A lone phenylalanine is the only aromatic residue at this largely helical site on the target, a DUF3310 domain-containing protein.

Target sequence: MSDNVNHPKHYENGPFECVELTRLLSFDWGNVVKYCYRWQSKNGVEDLRKAFWYAKDATMRGMQFYCDLDCDGPHARPLLEHLAEIDWAGLSDVWKALAFGPRQKVLTVLVRKIAELENEKDGE

The starting design is a 66-residue minibinder: SPADIPQIEYKIGKRTVQLLQDAEGKYRGVITEGDTTREVFESDDETNAGILIGEEIEEVIEELAN

Every structure and binding outcome here is computed, and none is measured. All swaps are in the binder, and each candidate is made from the running best.

The first candidate changes lysine 11 to arginine in the first strand, where the backbone hydrogen-bonds to target Asn119. After this swap, the binder is predicted to gain affinity over the start. Arg11 keeps the bond and also rests against Asn119, which may explain the gain. It carries forward.

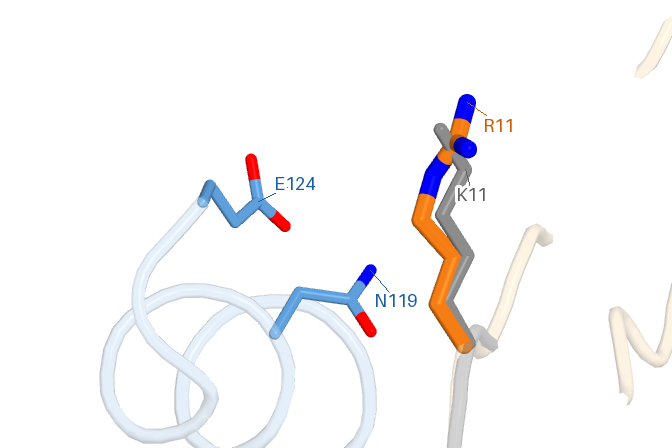
Lysine 11 to arginine, with the old side chain gray, the new one orange, and target Asn119 and Glu124 blue. The close-ups each come from a single predicted structure, whose polar contacts are dashed; the text counts only contacts that most of the models share.

Glycine 54 to valine alters a spot on the first helix that grazes target Phe52 and Val111. In terms of predicted binding, this is a large step backward. No reliable pose emerges; perhaps a side chain branching so near the backbone fits poorly here.

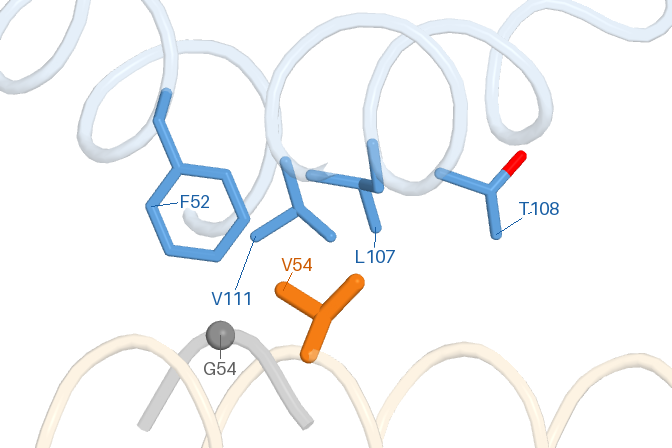
Glycine 54 to valine, with target Phe52 and Val111.

The next candidate pairs threonine 47 to isoleucine, at a helix contact with target Gln104, with glycine 54 to alanine. As I read the prediction, the pair is a heavy loss for binding. The binder cannot be placed with confidence, and neither swap can be blamed alone.

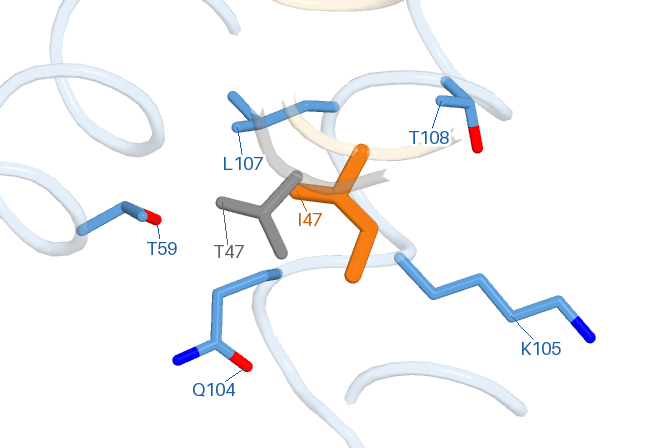
Threonine 47 to isoleucine, with target Gln104, Lys105 and Thr108.

Glycine 50 to valine changes a helix residue that only brushes target Phe52, Leu107, Thr108 and Val111. Following this swap, the binder is expected to bind more strongly. Val50 nestles against Leu107 and Thr108, probably filling spare room, and binder Glu58 gains a salt bridge to target Arg49. The valine stays.

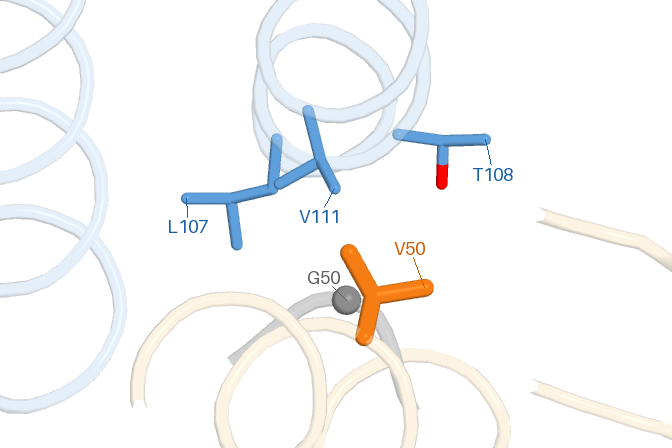
Glycine 50 to valine, with target Leu107, Thr108 and Val111.

Glutamate 58 to leucine replaces that helix partner of Arg49. After the swap, the model shows a large loss in affinity. Leu58 reaches target Phe52, Val111 and Ile114, but the pose shifts and the binder's Gln7 and Ile8 lose hold of target Arg112. The salt bridge may have been keeping this design aligned.

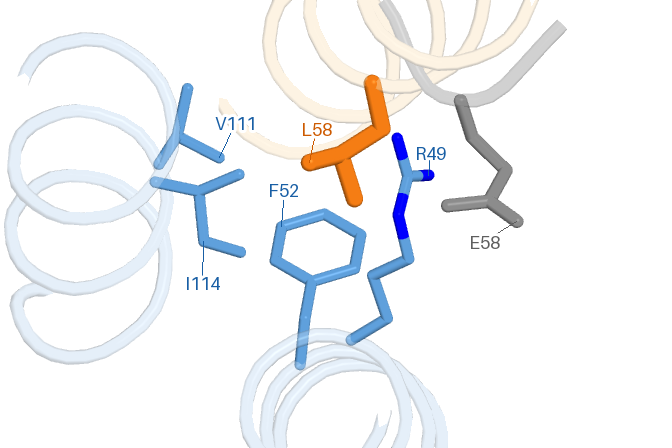
Glutamate 58 to leucine, with target Arg49, Phe52, Val111 and Ile114.

Glycine 54 to arginine, near target Phe52 and Val111, comes with isoleucine 61 to arginine, where the helix leans on target Arg49 and Glu118. For computed binding, the pair is an improvement, and it becomes the running best. Both arginines form salt bridges with Glu118, Arg61 adds one with target Asp122, and Arg54 lies against Phe52 and Val111. These contacts seem to outweigh the nearby positive charge of Arg49 and the loss of salt bridges from binder Glu55 and Glu58.

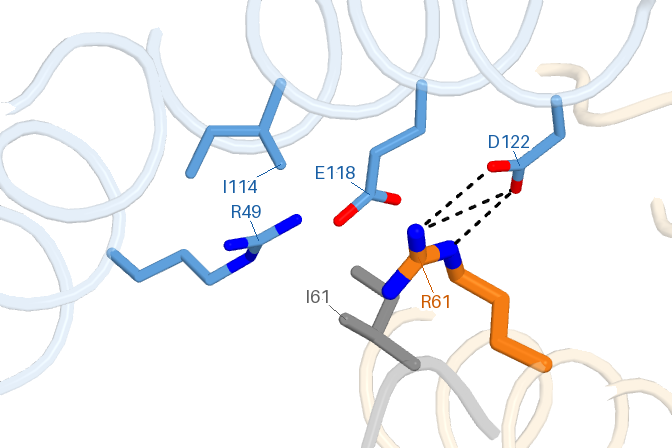
Isoleucine 61 to arginine, with target Arg49, Glu118 and Asp122.

Arginine 61 to isoleucine reverts the residue bridging to Glu118 and Asp122, leaving Arg54 in place. The way I see it, this is a severe predicted loss. No dependable pose remains, suggesting that Arg54 does not deliver the previous gain without Arg61.

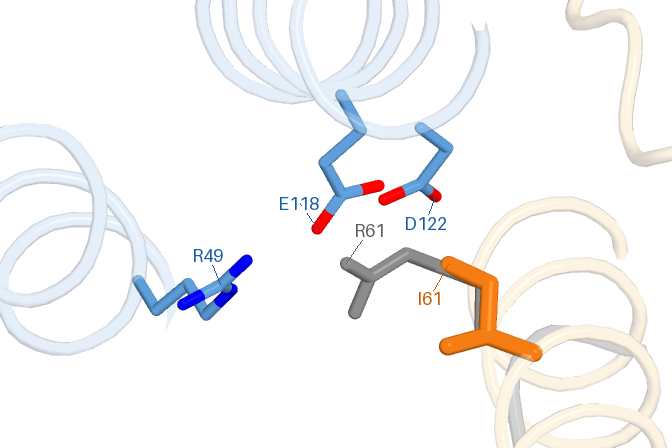
Arginine 61 to isoleucine, overlaid on the earlier pose, with target Arg49, Glu118 and Asp122.

Tyrosine 10 to lysine removes a strand ring that touches target Glu118 and Asn119 and hydrogen-bonds to Asp122. Following this swap, the binder is modelled as binding more weakly. It adopts a different pose, with Lys10 paired to target Asp68, so the ring probably helps seat the strand.

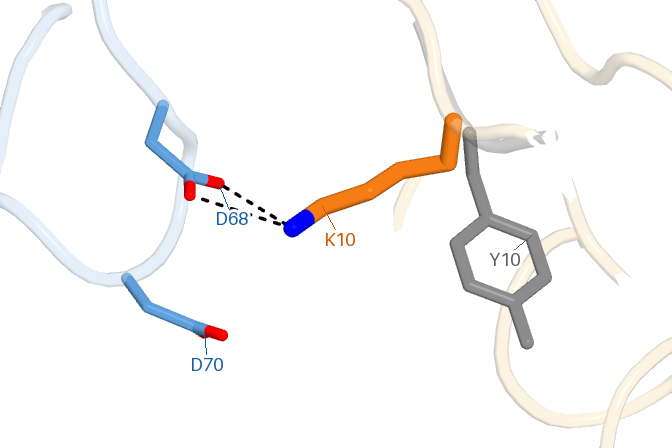
Tyrosine 10 to lysine, with the old binder overlaid on this candidate's pose near target Asp68 and Asp70.

Arginine 54 to tyrosine comes with glutamate 58 to leucine. The arginine contacts target Phe52, Val111 and Glu118, while the glutamate by now has no steady partner. After both swaps, the binder is predicted to gain affinity, and both are kept. Tyr54 lies against Phe52 and Val111, Leu58 skims target Arg49, and binder Tyr10 gains a hydrogen bond to Glu118. Plausibly the ring covers the hydrophobic patch without repelling Arg49, and leucine is now tolerated because position 58 has no salt bridge to lose.

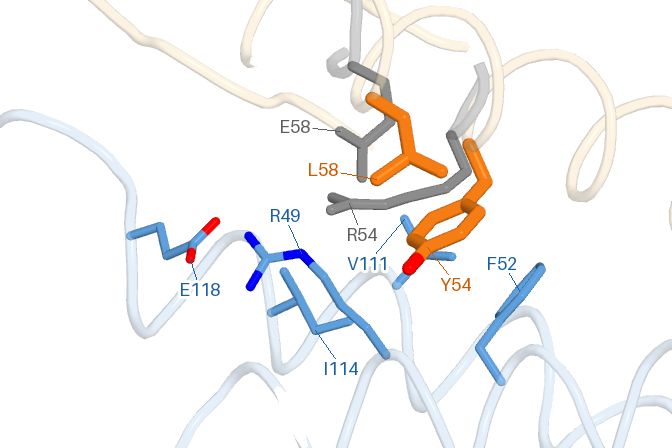
Arginine 54 to tyrosine and glutamate 58 to leucine, with target Arg49, Phe52 and Val111.

Tyrosine 10 to phenylalanine and tyrosine 54 to alanine alter two rings, the first against target Ala115 and Glu118, the second against Phe52 and Val111. In terms of modelled binding, this is a major step backward. With no trustworthy pose, contacts cannot apportion the damage.

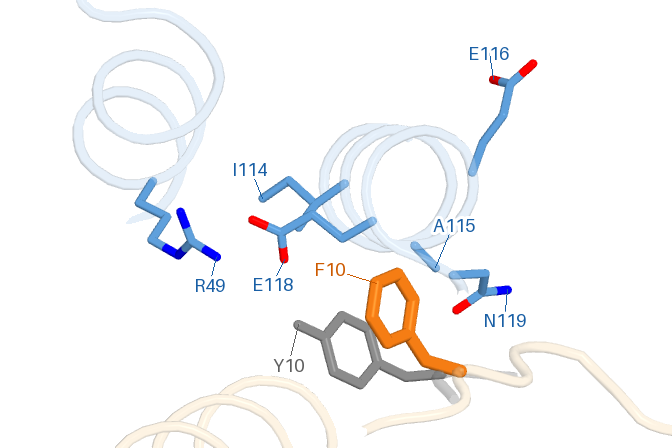
Tyrosine 10 to phenylalanine, overlaid on the earlier pose, with target Ala115 and Glu118.

Tyrosine 10 to phenylalanine alone removes the hydroxyl that bonds to target Glu118. I read the prediction as a loss for binding. The ring now meets target Val111, Ile114 and Ala115, while binder Arg11 and Gly13 lose backbone bonds to target Glu120. The hydroxyl likely helps keep the strand in register.

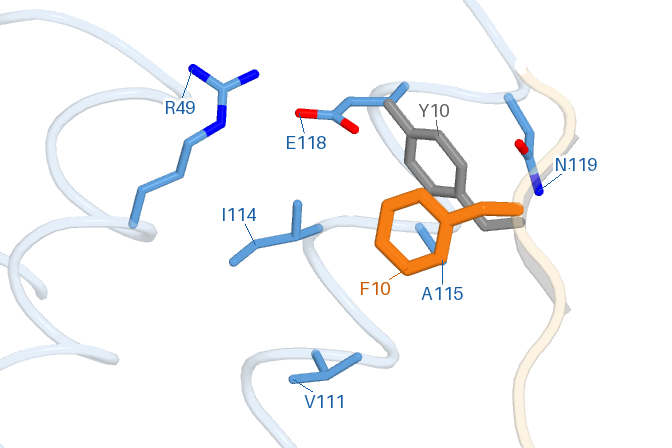
Tyrosine 10 to phenylalanine, with target Val111, Ile114, Ala115 and Glu118.

Glutamine 7 to lysine, where the strand backbone bonds to target Arg112, accompanies arginine 61 to isoleucine, at the salt bridge to target Glu118. Following these swaps, the binder is expected to bind far more weakly. Lys7 finds no lasting contact, Ile61 rests on Ala115 and Glu118, and binder Glu9 and Tyr10 lose hydrogen bonds. The earlier reversion makes Ile61 a suspect, though Lys7 may contribute.

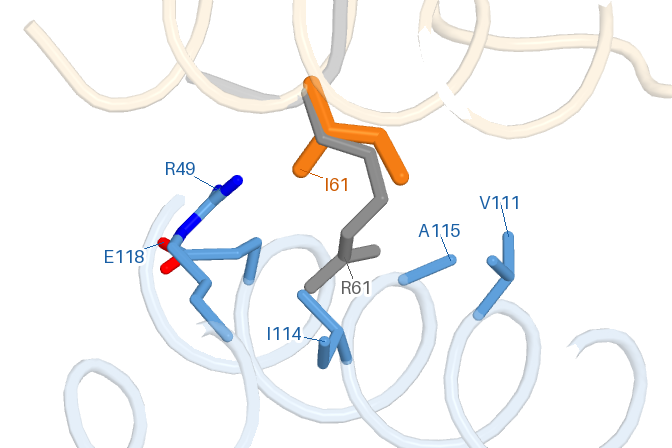
Arginine 61 to isoleucine, with the old binder overlaid on this candidate's pose near target Ala115 and Glu118.

Tyrosine 54 to alanine alone takes the ring off target Phe52 and Val111. After this swap, computed affinity falls below that of the running best. Ala54 reaches only Phe52, so reduced coverage is the likely cause. Each tyrosine swap costs less alone than the two do together.

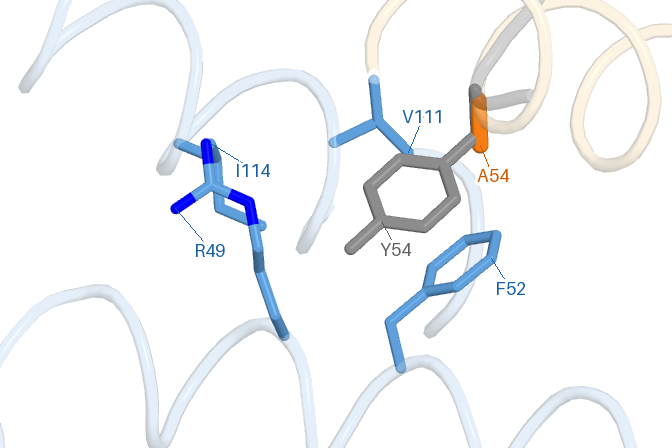
Tyrosine 54 to alanine, with target Phe52 and Val111.

Leucine 58 to isoleucine reshapes a helix side chain that hardly reaches target Arg49. For predicted binding, it is neither a gain nor a loss. Ile58 makes the same glancing contact, presumably too little for shape to matter. Leucine stays.

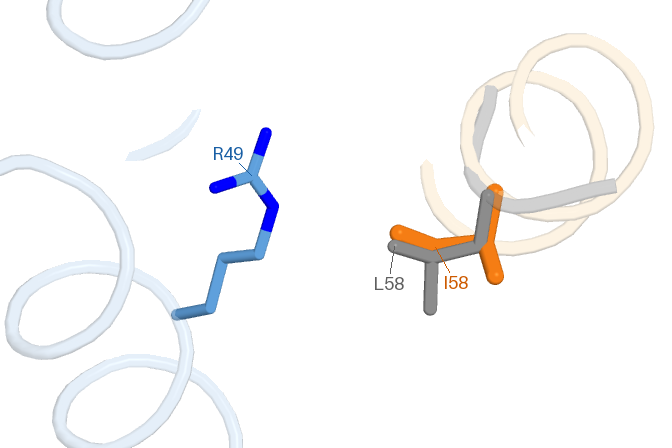
Leucine 58 to isoleucine, with target Arg49.

Glycine 13 to histidine adds a side chain in a loop whose backbone bonds to target Glu120. To my eye, the modelled result is a non-event for binding. His13 keeps the bond, which apparently does not depend on the side chain, and glycine is retained.

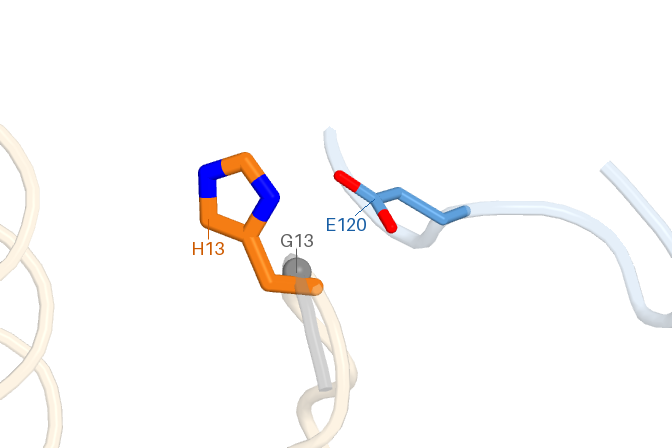
Glycine 13 to histidine, with target Glu120.

Isoleucine 8 to methionine and isoleucine 12 to threonine change strand residues that respectively press on target Val111 and graze Glu120. With both in place, the binder is predicted to bind much more weakly. Met8 touches target Val111 and Arg112, and Thr12 bonds to Glu120, but binder Tyr10 loses contact with target Glu118. That loss may outweigh the additions, though neither swap is tested alone.

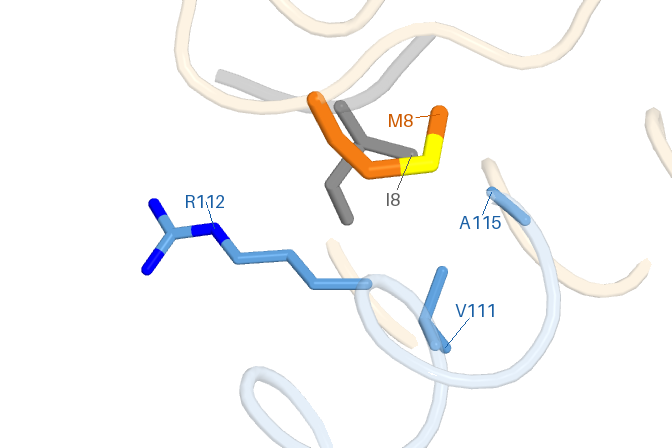
Isoleucine 8 to methionine, with target Val111, Arg112 and Ala115.

Isoleucine 51 to tryptophan enlarges a helix residue lying against target Lys56 and Leu107. After the swap, expected affinity drops sharply. Trp51 keeps both contacts and adds target Met60, while binder Arg61 comes away from target Arg49. The contacts do not explain so large a drop.

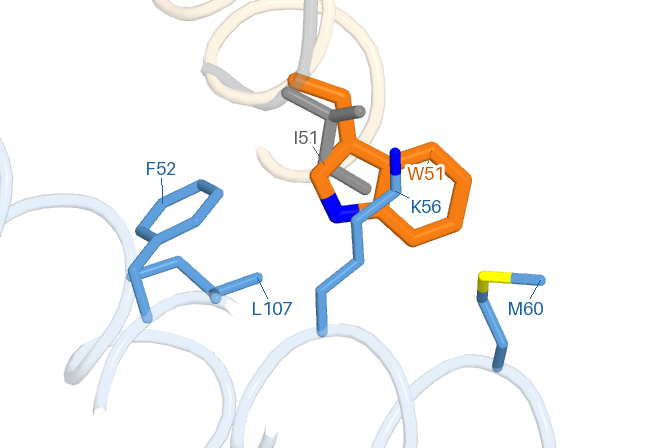
Isoleucine 51 to tryptophan, with target Lys56, Met60 and Leu107.

The best design overall carries Arg11, Val50, Tyr54, Leu58 and Arg61, and is predicted to bind far better than the start: SPADIPQIEYRIGKRTVQLLQDAEGKYRGVITEGDTTREVFESDDETNAVILIYEEILEVREELAN

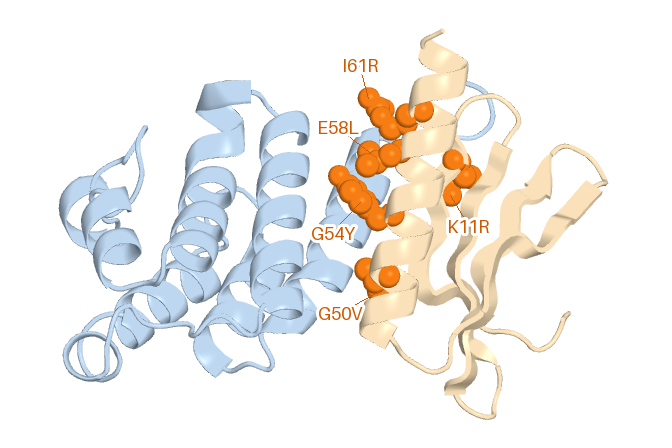
The final complex, with the target pale blue, the binder pale orange, and side chains that differ from the start as orange spheres.

The predictions favor a binder whose strand makes backbone hydrogen bonds to target Arg112, Asn119 and Glu120, and whose helix covers target Phe52, Leu107 and Val111. On the strand, they prefer arginine to lysine at 11, and tyrosine at 10 with its hydroxyl on target Glu118. On the helix, they favor compact hydrophobic residues at 50 and 51, tyrosine at 54, and arginine at 61 as a second partner for Glu118. Binder positions 13 and 58 allow some latitude, provided 58 is not holding a salt bridge. The predictions disfavor valine or alanine at 54, tryptophan at 51, a return to isoleucine at 61, and swaps that add local contacts while pulling Tyr10 away from the target's Glu118.